# Editing an antibody Fv against a Tenacibaculum HPt domain

The surface this Fv covers on the Tenacibaculum HPt domain-containing protein is mostly helical. It includes a hydrophobic patch bordered by charged residues, a stretch rich in histidine and lysine, and an acidic edge.

Target sequence: MKKLPDLSKFDEICDNDADFKNQMINILKKEFPNEQKLFYESFEAKKYKETAEIVHKLKHKVNLLNLEDGYLLASEFEKKLLNGSIELSDDFIDILTKIEQFLKKI

Starting Fv: VH: EVQLVQSGAEVKKPGESLKISCKGSGYTFTDFWIGWVRQMPGKGLEWMGIIYPEDSVIRYSPSFQGQVTISADKSITTAYLQWSSLKASDTAMYYCARSDGSIAFDYWGQGTLVTVSS VL: DIVMTQTPLSSPVTLGQPASISCRSSQSLQDLLGPVKLSWLQQRPGQPPRLLIYDNTYRASGVPDRFSGSGAGTDFTLKISRVEAEDVGVYYCMQDRKFPYTFGGGTKVEIK

Here is the predicted structure of the unmutated complex.
Amino acid sequence: MKKLPDLSKFDEICDNDADFKNQMINILKKEFPNEQKLFYESFEAKKYKETAEIVHKLKHKVNLLNLEDGYLLASEFEKKLLNGSIELSDDFIDILTKIEQFLKKI
Amino acid sequence: EVQLVQSGAEVKKPGESLKISCKGSGYTFTDFWIGWVRQMPGKGLEWMGIIYPEDSVIRYSPSFQGQVTISADKSITTAYLQWSSLKASDTAMYYCARSDGSIAFDYWGQGTLVTVSS
Amino acid sequence: DIVMTQTPLSSPVTLGQPASISCRSSQSLQDLLGPVKLSWLQQRPGQPPRLLIYDNTYRASGVPDRFSGSGAGTDFTLKISRVEAEDVGVYYCMQDRKFPYTFGGGTKVEIK
């Protein structure tokens, strides 16, 4: 099932407080690019334990953007990395790209 | 190494003001939330609120909204908890703790004991 | 607010024997396919709390293998497979699914 990011979980978390929702979105827009950069740097350096730690933080953002299947995939990728495998890396990178594009338009 | 170092113990009278501090080091302070947790003598833990120091985004527990002020000065990597008028019921240990937004509180300060008595 | 209920209040345990601590939430701490927003903390006598387990099952750095978290939905368990003297203290569950964050009432683990 293909799904695009959305902000519906922000509405729930922020209790319909529009100012708080905007503050949380701004934090996400600041944090995601840096975490994405750290992911690529550690992944390309084959530092898979460090990569898994970054994936753990990123997957909570994947969930926050209402990508439940993406969260499950990220959780499996995290496990693969801890075992020295890069299985699922292309699928995870696709998720990151979707999030990047979504954050640009909002 | 990640450290959260809190200001020292305080002995105060009811009606006095107080500001206690939590200084973070060993990490990028502005990338993390700082939360405050109260522990009354012999009691459990109570979440008071949380701040993101980069933007000063704050969320209070409803039980503490209007009772305390949470703030931060990112230039000195320090978060604060402040009362304008202490009550005897504010006697407690106060902890600060760090969150990355996904892991709740991964590192904790040593605590600041506040004693409020006449 | 999500109410967190811990049992037992006190758990006296013989050294080397297992301990099991229960935490129940008034609402689910997970989406159907999302993270389980539950942590376990240890507070040794006279010390600040220390993170043991985050997201229900992940051990924090430096936490021994004898600590494990399990459960789903509204029912969660912290297990200590073999209690050691250093494990004496109070254990708290905490939810970070929704503001306000809330703690269980604590479970005192002590050696009998």
């Amino acid at each position: 099932m293909k799904k695009l990011p959305d902000l519906s979980k922000f509405d729930e978390i922020c209790d319909n407080d529009a100012d708080f929702k905007n503050q949380m979105i701004n934090i996400l827009k600041k944090e995601f690019p840096n975490e994405q950069k750290l992911f690529y740097e550690s992944f390309e350096a084959k530092k898979y334990k460090e990569t898994a730690e970054i994936v753990h933080k990123l997957k909570h953002k994947v969930n926050l953007l209402n990508l439940e299947d993406g969260y499950l995939l990220a959780s499996e990728f995290e496990k693969k990395l801890l075992n020295g495998s890069i299985e699922l890396s292309d699928d995870f990178i696709d998720i990151l790209t979707k999030i990047e594009q979504f954050l640009k338009k909002i | 190494e990640v450290q959260l170092v809190q200001s020292g113990a305080e002995v105060k009278k009811p009606g006095e003001s107080l500001k206690i501090s939590c200084k973070g080091s060993g990490y990028t302070f502005t990338d993390f939330w700082i939360g405050w947790v109260r522990q009354m003598p012999g009691k459990g833990l109570e979440w008071m609120g949380i701040i993101y120091p980069e933007d000063s985004v704050i969320r209070y527990s409803p039980s503490f909204q209007g009772q305390v002020t949470i703030s931060a000065d990112k230039s000195i990597t320090t978060a604060y908890l402040q009362w304008s008028s202490l009550k005897a019921s504010d006697t407690a240990m106060y902890y600060c703790a760090r969150s990355d937004g996904s892991i709740a509180f991964d590192y904790w300060g040593q605590g600041t004991l506040v004693t409020v008595s006449s | 607010d999500i109410v967190m209920t811990q049992t037992p209040l006190s758990s006296p345990v013989t050294l080397g024997q297992p301990a099991s601590i229960s935490c129940r939430s008034s609402q689910s701490l997970q989406d159907l396919l999302g993270p389980v927003k539950l942590s376990w903390l240890q507070q040794r006598p006279g010390q600040p709390p220390r993170l043991l387990i985050y997201d229900n099952t992940y051990r924090a750095s430096g936490v021994p293998d004898r600590f494990s978290g399990s459960g789903a939905g509204t029912d969660f368990t912290l297990k200590i497979s073999r209690v050691e003297a250093e494990d004496v203290g109070v254990y708290y569950c905490m939810q970070d699914r929704k503001f306000p964050y809330t703690f269980g009432g604590g479970t005192k683990v002590e050696i009998k």

All structures and outcomes below are computed predictions, with no experiment behind them. Numbering runs sequentially along each chain, and "the parent" means the best design so far.

## Light-chain Leu33Arg

Leu33 in CDR-L1 rests against target Glu68 and Leu72. Following Leu33Arg, the complex is predicted to be more stable. Arginine keeps both contacts and adds a salt bridge to target Asp69, so this acidic edge may suit it better than a purely hydrophobic side chain. The edit carries forward.

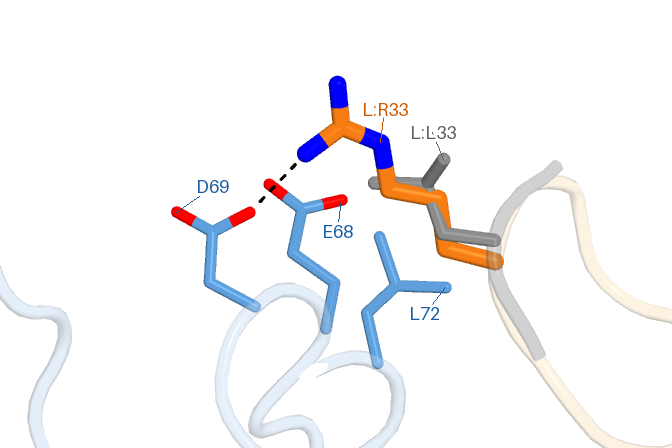
Light-chain Leu33Arg, with the old side chain gray, the new one orange, and target Glu68, Asp69 and Leu72 blue. Here and below, any dashes link polar atoms that lie close in one sampled model; the text follows the consensus of the predictions, so the two can differ.

## Light-chain Lys37Tyr

Lys37 in CDR-L1 lies against target His60 and hydrogen-bonds to it. Swapped into the parent, Lys37Tyr impairs predicted binding. Tyrosine bonds to target Asn63 instead, and light-chain Arg97 loses its salt bridge to target Glu12. Either loss could contribute.

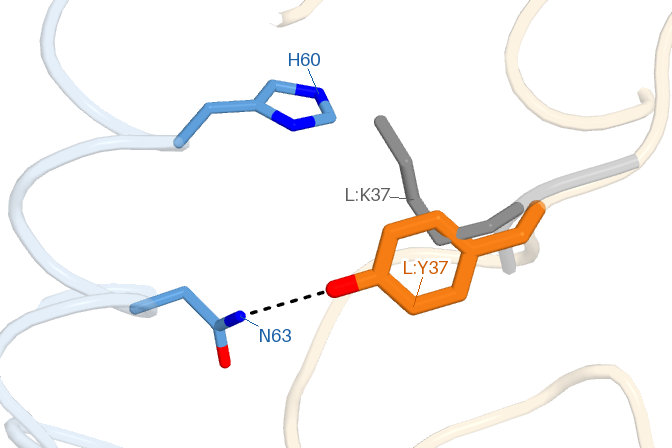
Light-chain Lys37Tyr beside target His60 and Asn63.

## Heavy-chain Arg59Ser

Arg59 in CDR-H2 forms a salt bridge with target Asp17 and leans on Phe20. Binding-wise, the serine mutant is predicted to be greatly impaired. Serine still touches Phe20, which points to the lost charge pair as a likely cause, though light-chain Lys98 also loses contact with target Glu12.

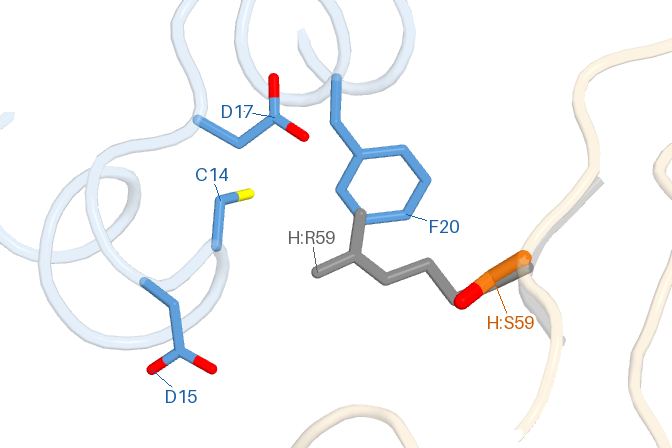
Heavy-chain Arg59Ser with target Cys14, Asp15, Asp17 and Phe20.

## Light-chain Gly34Trp

Gly34 in CDR-L1 only grazes target Asn63 and Tyr71. The computed effect of tryptophan here is strongly unfavorable. The ring reaches target Lys9 and Ile13, but light-chain Asp31 loses its salt bridge to Lys9, and light-chain Lys37 its hydrogen bond to target His60. The bulk probably displaces its loop neighbors.

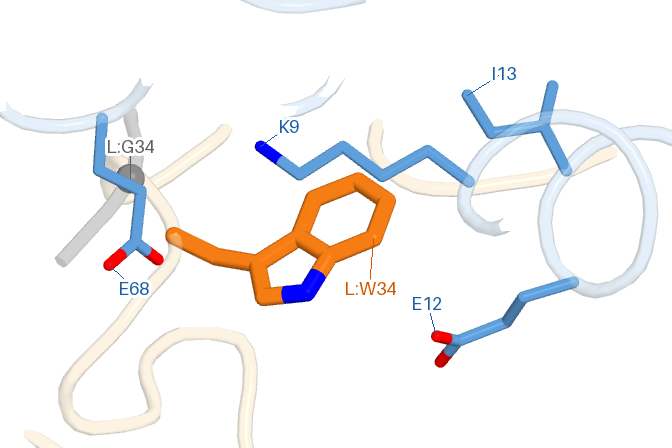
Light-chain Gly34Trp near target Lys9, Glu12, Ile13 and Glu68, with the parent laid onto the mutant's pose.

## Heavy-chain Ser102Ala

Ser102 in CDR-H3 sits against target His60. If the binder takes on Ser102Ala, its engagement is expected to be enhanced. Alanine touches both His60 and target Lys57, suggesting that a methyl fits this spot better than a hydroxyl-bearing side chain. The parent now includes it.

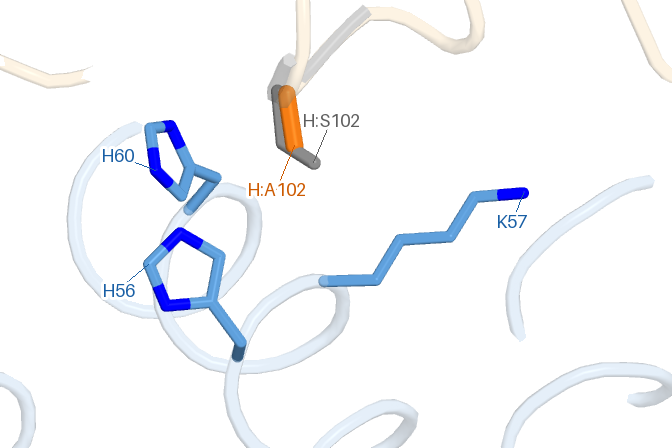
Heavy-chain Ser102Ala with target His56, Lys57 and His60.

## Light-chain Arg33Gly and Lys37Tyr

Arg33 contacts target Glu68, Asp69 and Leu72, while Lys37 holds target His60. Following both edits, the modelled complex is about equally stable. Glycine gives up most contact, Tyr37 bonds to target Asn63, and light-chain Tyr58 gains a hydrogen bond to target Glu78. That gain may offset the losses, but the parent stays.

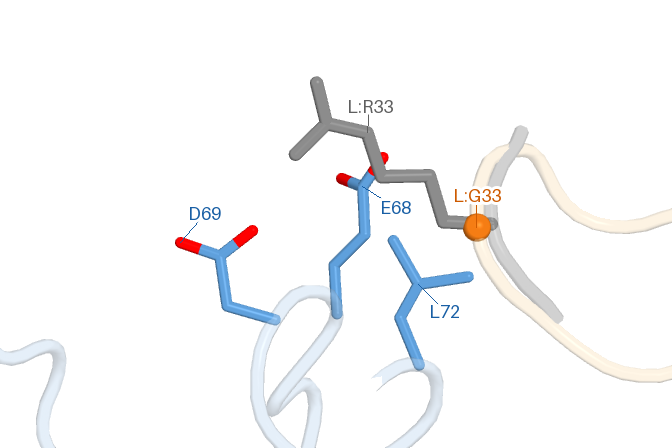
Light-chain Arg33Gly with target Glu68, Asp69 and Leu72.

## Heavy-chain Arg59Tyr

This edit puts a ring where arginine meets target Asp17 and Phe20. In the parent, it sharply impairs predicted binding. The mutant cannot be placed reliably on the target, plausibly because tyrosine lacks the charge to pair with Asp17.

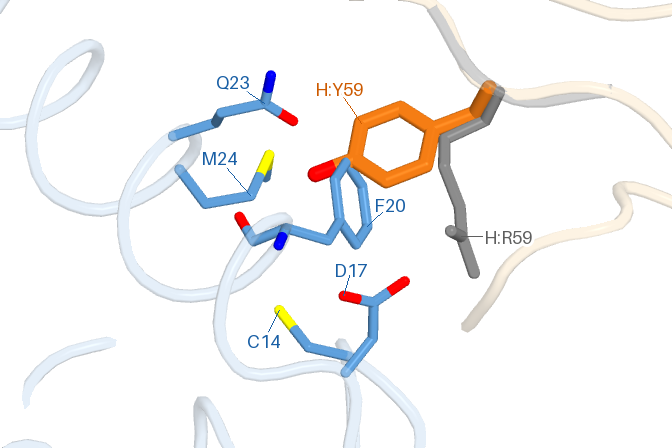
Heavy-chain Arg59Tyr laid onto the parent's pose, near target Asp17, Phe20, Gln23 and Met24.

## Heavy-chain Asp100Tyr and light-chain Tyr58His

Asp100 in CDR-H3 touches target Lys57, and Tyr58 in CDR-L2 contacts target His56 and hydrogen-bonds to Lys59. For binding, this mutant is predicted to be worse. Tyr100 gains hydrogen bonds to target Glu35 and Lys61, but His58 hardly reaches the target, and light-chain Lys37 loses its bond to target His60. The losses seem to outweigh the gains, though neither edit can be blamed alone.

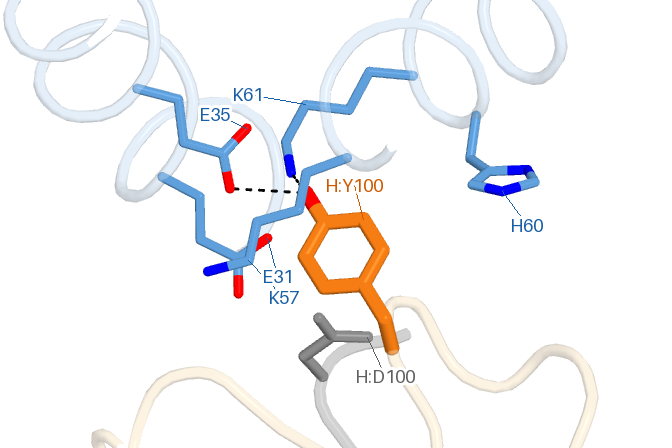
Heavy-chain Asp100Tyr with target Glu31, Glu35, Lys57, His60 and Lys61.

## Light-chain Tyr54Asn and Asp55Arg

Framework Tyr54 rests on target His56, and Asp55 in CDR-L2 hydrogen-bonds to target His56 and His60. The pair's predicted effect is very unfavorable. No trustworthy pose emerges, but removing a ring and reversing a charge could strip both histidines of partners.

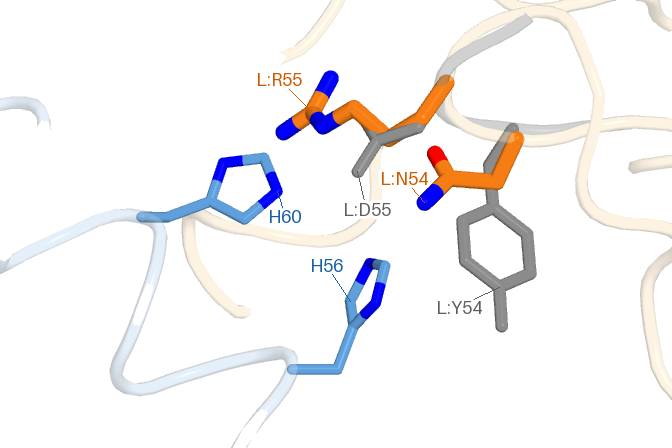
Light-chain Tyr54Asn and Asp55Arg laid onto the parent's pose, beside target His56 and His60.

## Light-chain Arg33Tyr

Arg33 lies along target Glu68 and Leu72 and pairs with Asp69. If the binder takes on tyrosine here, its engagement is expected to be preserved. The packing remains without the salt bridge, so that bridge appears dispensable, and a large side chain with a polar tip may serve equally well. The parent keeps arginine.

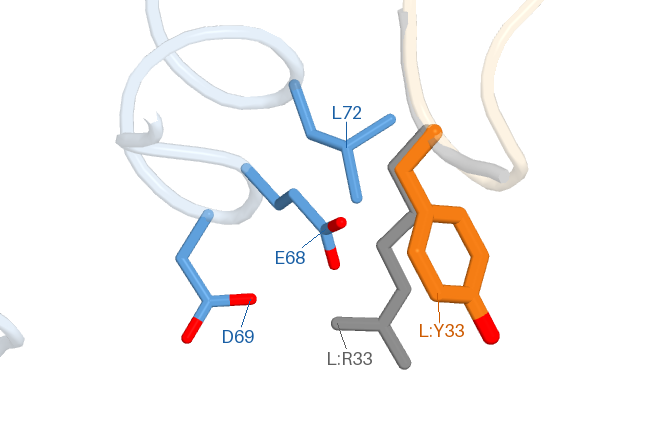
Light-chain Arg33Tyr with target Glu68, Asp69 and Leu72.

## Heavy-chain Arg59Asn

Here an amide replaces the arginine contacting target Asp17 and Phe20. Following the edit, the complex is predicted to be much less stable. Its geometry is uncertain, but a short, neutral side chain presumably cannot replace the salt bridge.

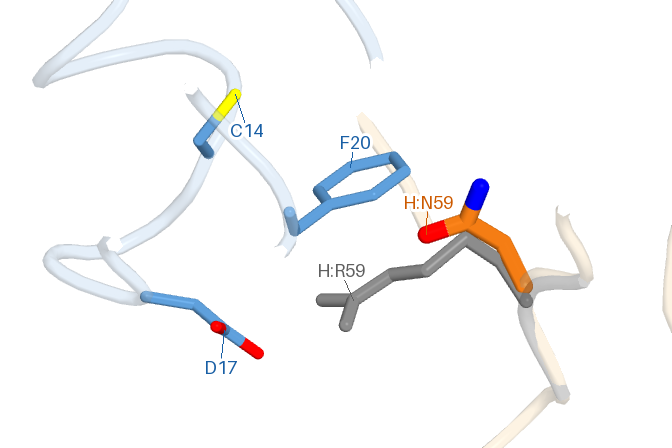
Heavy-chain Arg59Asn laid onto the parent's pose, near target Cys14, Asp17 and Phe20.

## Light-chain Pro35Leu

Pro35 in CDR-L1 nestles among target His60, Asn63 and Tyr71. Swapping in leucine weakens modelled binding. It touches the same residues, so the contacts do not explain the drop. Proline may help hold the loop's shape.

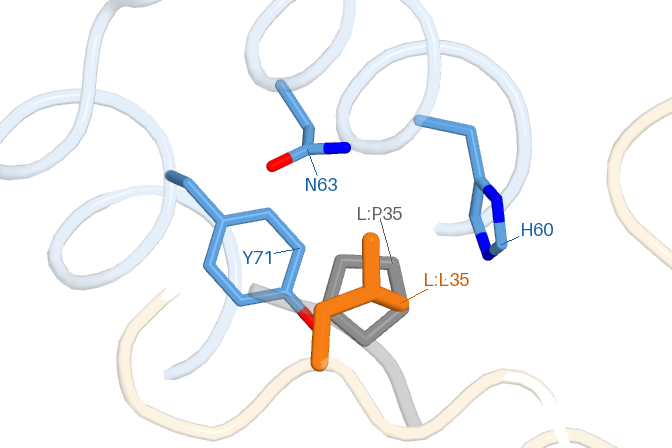
Light-chain Pro35Leu with target His60, Asn63 and Tyr71.

## Heavy-chain Arg59Phe

This mutant offers target Asp17 and Phe20 a hydrophobic ring in place of their arginine partner. Binding-wise, it is predicted to be severely impaired. The Fv adopts a different pose, with Phe59 against target Gln23 and Asn26, suggesting that arginine helps set the binder's position.

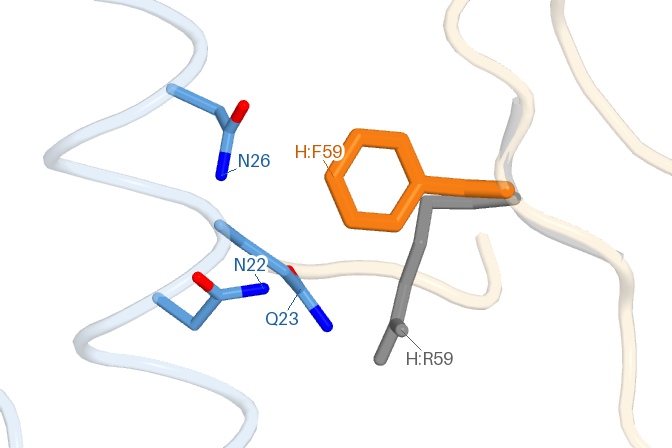
Heavy-chain Arg59Phe near target Asn22, Gln23 and Asn26, with the parent laid onto the mutant's pose.

## Heavy-chain Asp55Tyr and light-chain Lys98Leu

Asp55 in CDR-H2 forms a salt bridge with target Lys30, while Lys98 in CDR-L3 just brushes target Glu12. The computed effect of the pair is favorable. Tyr55 spreads over target Asn26, Ile27 and Lys30, and Leu98 settles against Glu12.

Target Lys30 also finds new heavy-chain partners: a salt bridge with Asp31 and hydrogen bonds with Tyr52 and the Thr30 backbone. Broader packing with the lysine still paired may explain the gain, although neither edit is tested alone. Both carry forward.

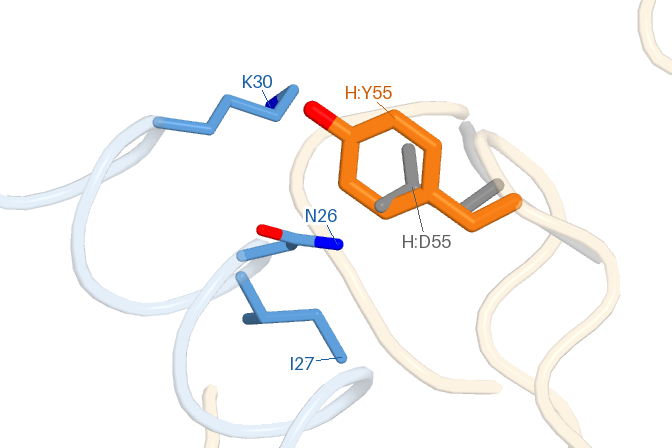
Heavy-chain Asp55Tyr with target Asn26, Ile27 and Lys30.

## Heavy-chain Asp31Ser and light-chain Asp31Leu

Heavy-chain Asp31 in CDR-H1 pairs with target Lys30, and light-chain Asp31 in CDR-L1 with target Lys9. If the binder takes on both edits, its engagement is expected to be heavily impaired. There is no dependable pose to inspect. Losing the salt bridges is a plausible cause, but their shares cannot be separated.

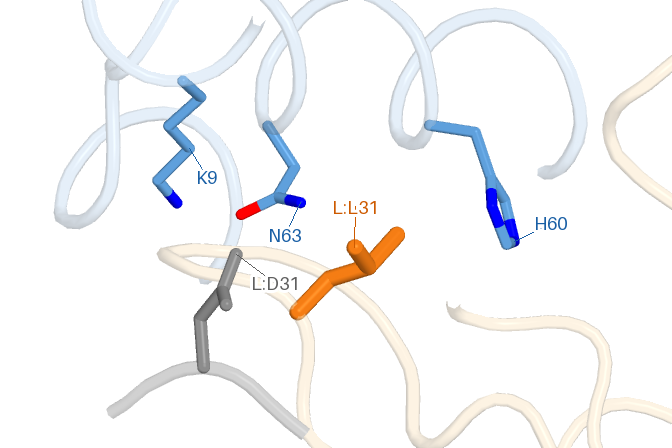
Light-chain Asp31Leu laid onto the parent's pose, near target Lys9, His60 and Asn63.

## Light-chain Gly34Asn

Gly34 makes only glancing contact with target Asn63 and Tyr71. Following Gly34Asn, the modelled complex is less stable. Asparagine hydrogen-bonds to target Lys9, while light-chain Asp31 loses its salt bridge there. As with tryptophan, a side chain here seems to disturb that pairing.

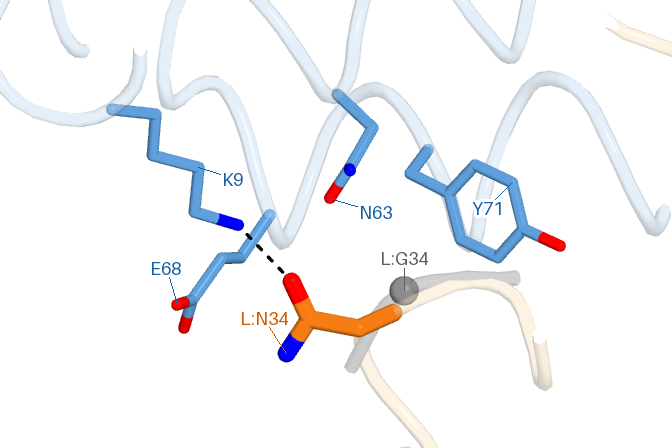
Light-chain Gly34Asn with target Lys9, Asn63, Glu68 and Tyr71.

## What this target wants from a binder

The best design combines light-chain Leu33Arg and Lys98Leu with heavy-chain Asp55Tyr and Ser102Ala. It is predicted to bind far better than the start, with a confidently modelled interface.

Final Fv: VH: EVQLVQSGAEVKKPGESLKISCKGSGYTFTDFWIGWVRQMPGKGLEWMGIIYPEYSVIRYSPSFQGQVTISADKSITTAYLQWSSLKASDTAMYYCARSDGAIAFDYWGQGTLVTVSS VL: DIVMTQTPLSSPVTLGQPASISCRSSQSLQDLRGPVKLSWLQQRPGQPPRLLIYDNTYRASGVPDRFSGSGAGTDFTLKISRVEAEDVGVYYCMQDRLFPYTFGGGTKVEIK

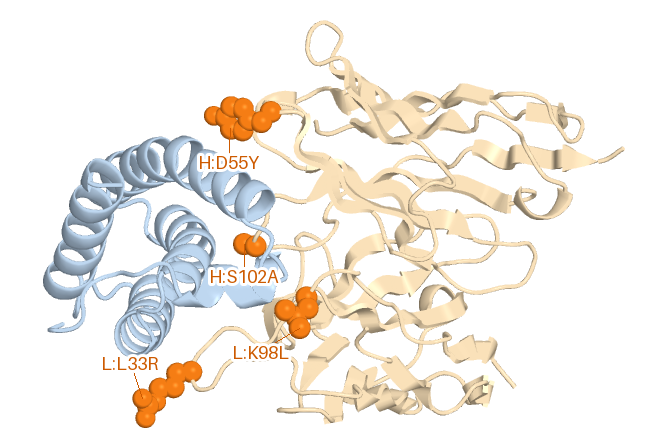
The whole final complex, with the target pale blue, the binder pale orange, and side chains that differ from the start as orange spheres.

On the heavy chain, the predictions most clearly favor Arg59, which joins target Asp17 and Phe20. Serine, asparagine, tyrosine and phenylalanine all do far worse there. Heavy-chain Trp33, Tyr52, Tyr55 and Val57, with light-chain Phe99, supply aromatic and nonpolar cover for target Phe20, Met24 and Ile27. A small, nonpolar heavy-chain Ala102 suits target Lys57 and His60.

On the light chain, the predictions favor keeping Gly34 and Pro35, along with polar Lys37 and Asp55 and aromatic Tyr54 and Tyr58 around the target histidines. They also favor Asp31 on both chains, facing target lysines. Support for those aspartates and tyrosines comes only from paired edits. Light-chain position 33 is more forgiving, with arginine and tyrosine about equal.

The main things to avoid are a neutral residue at heavy-chain 59, added bulk at light-chain 34 or 35, and new hydrogen bonds that come at the expense of existing contacts with target Lys9 or His60.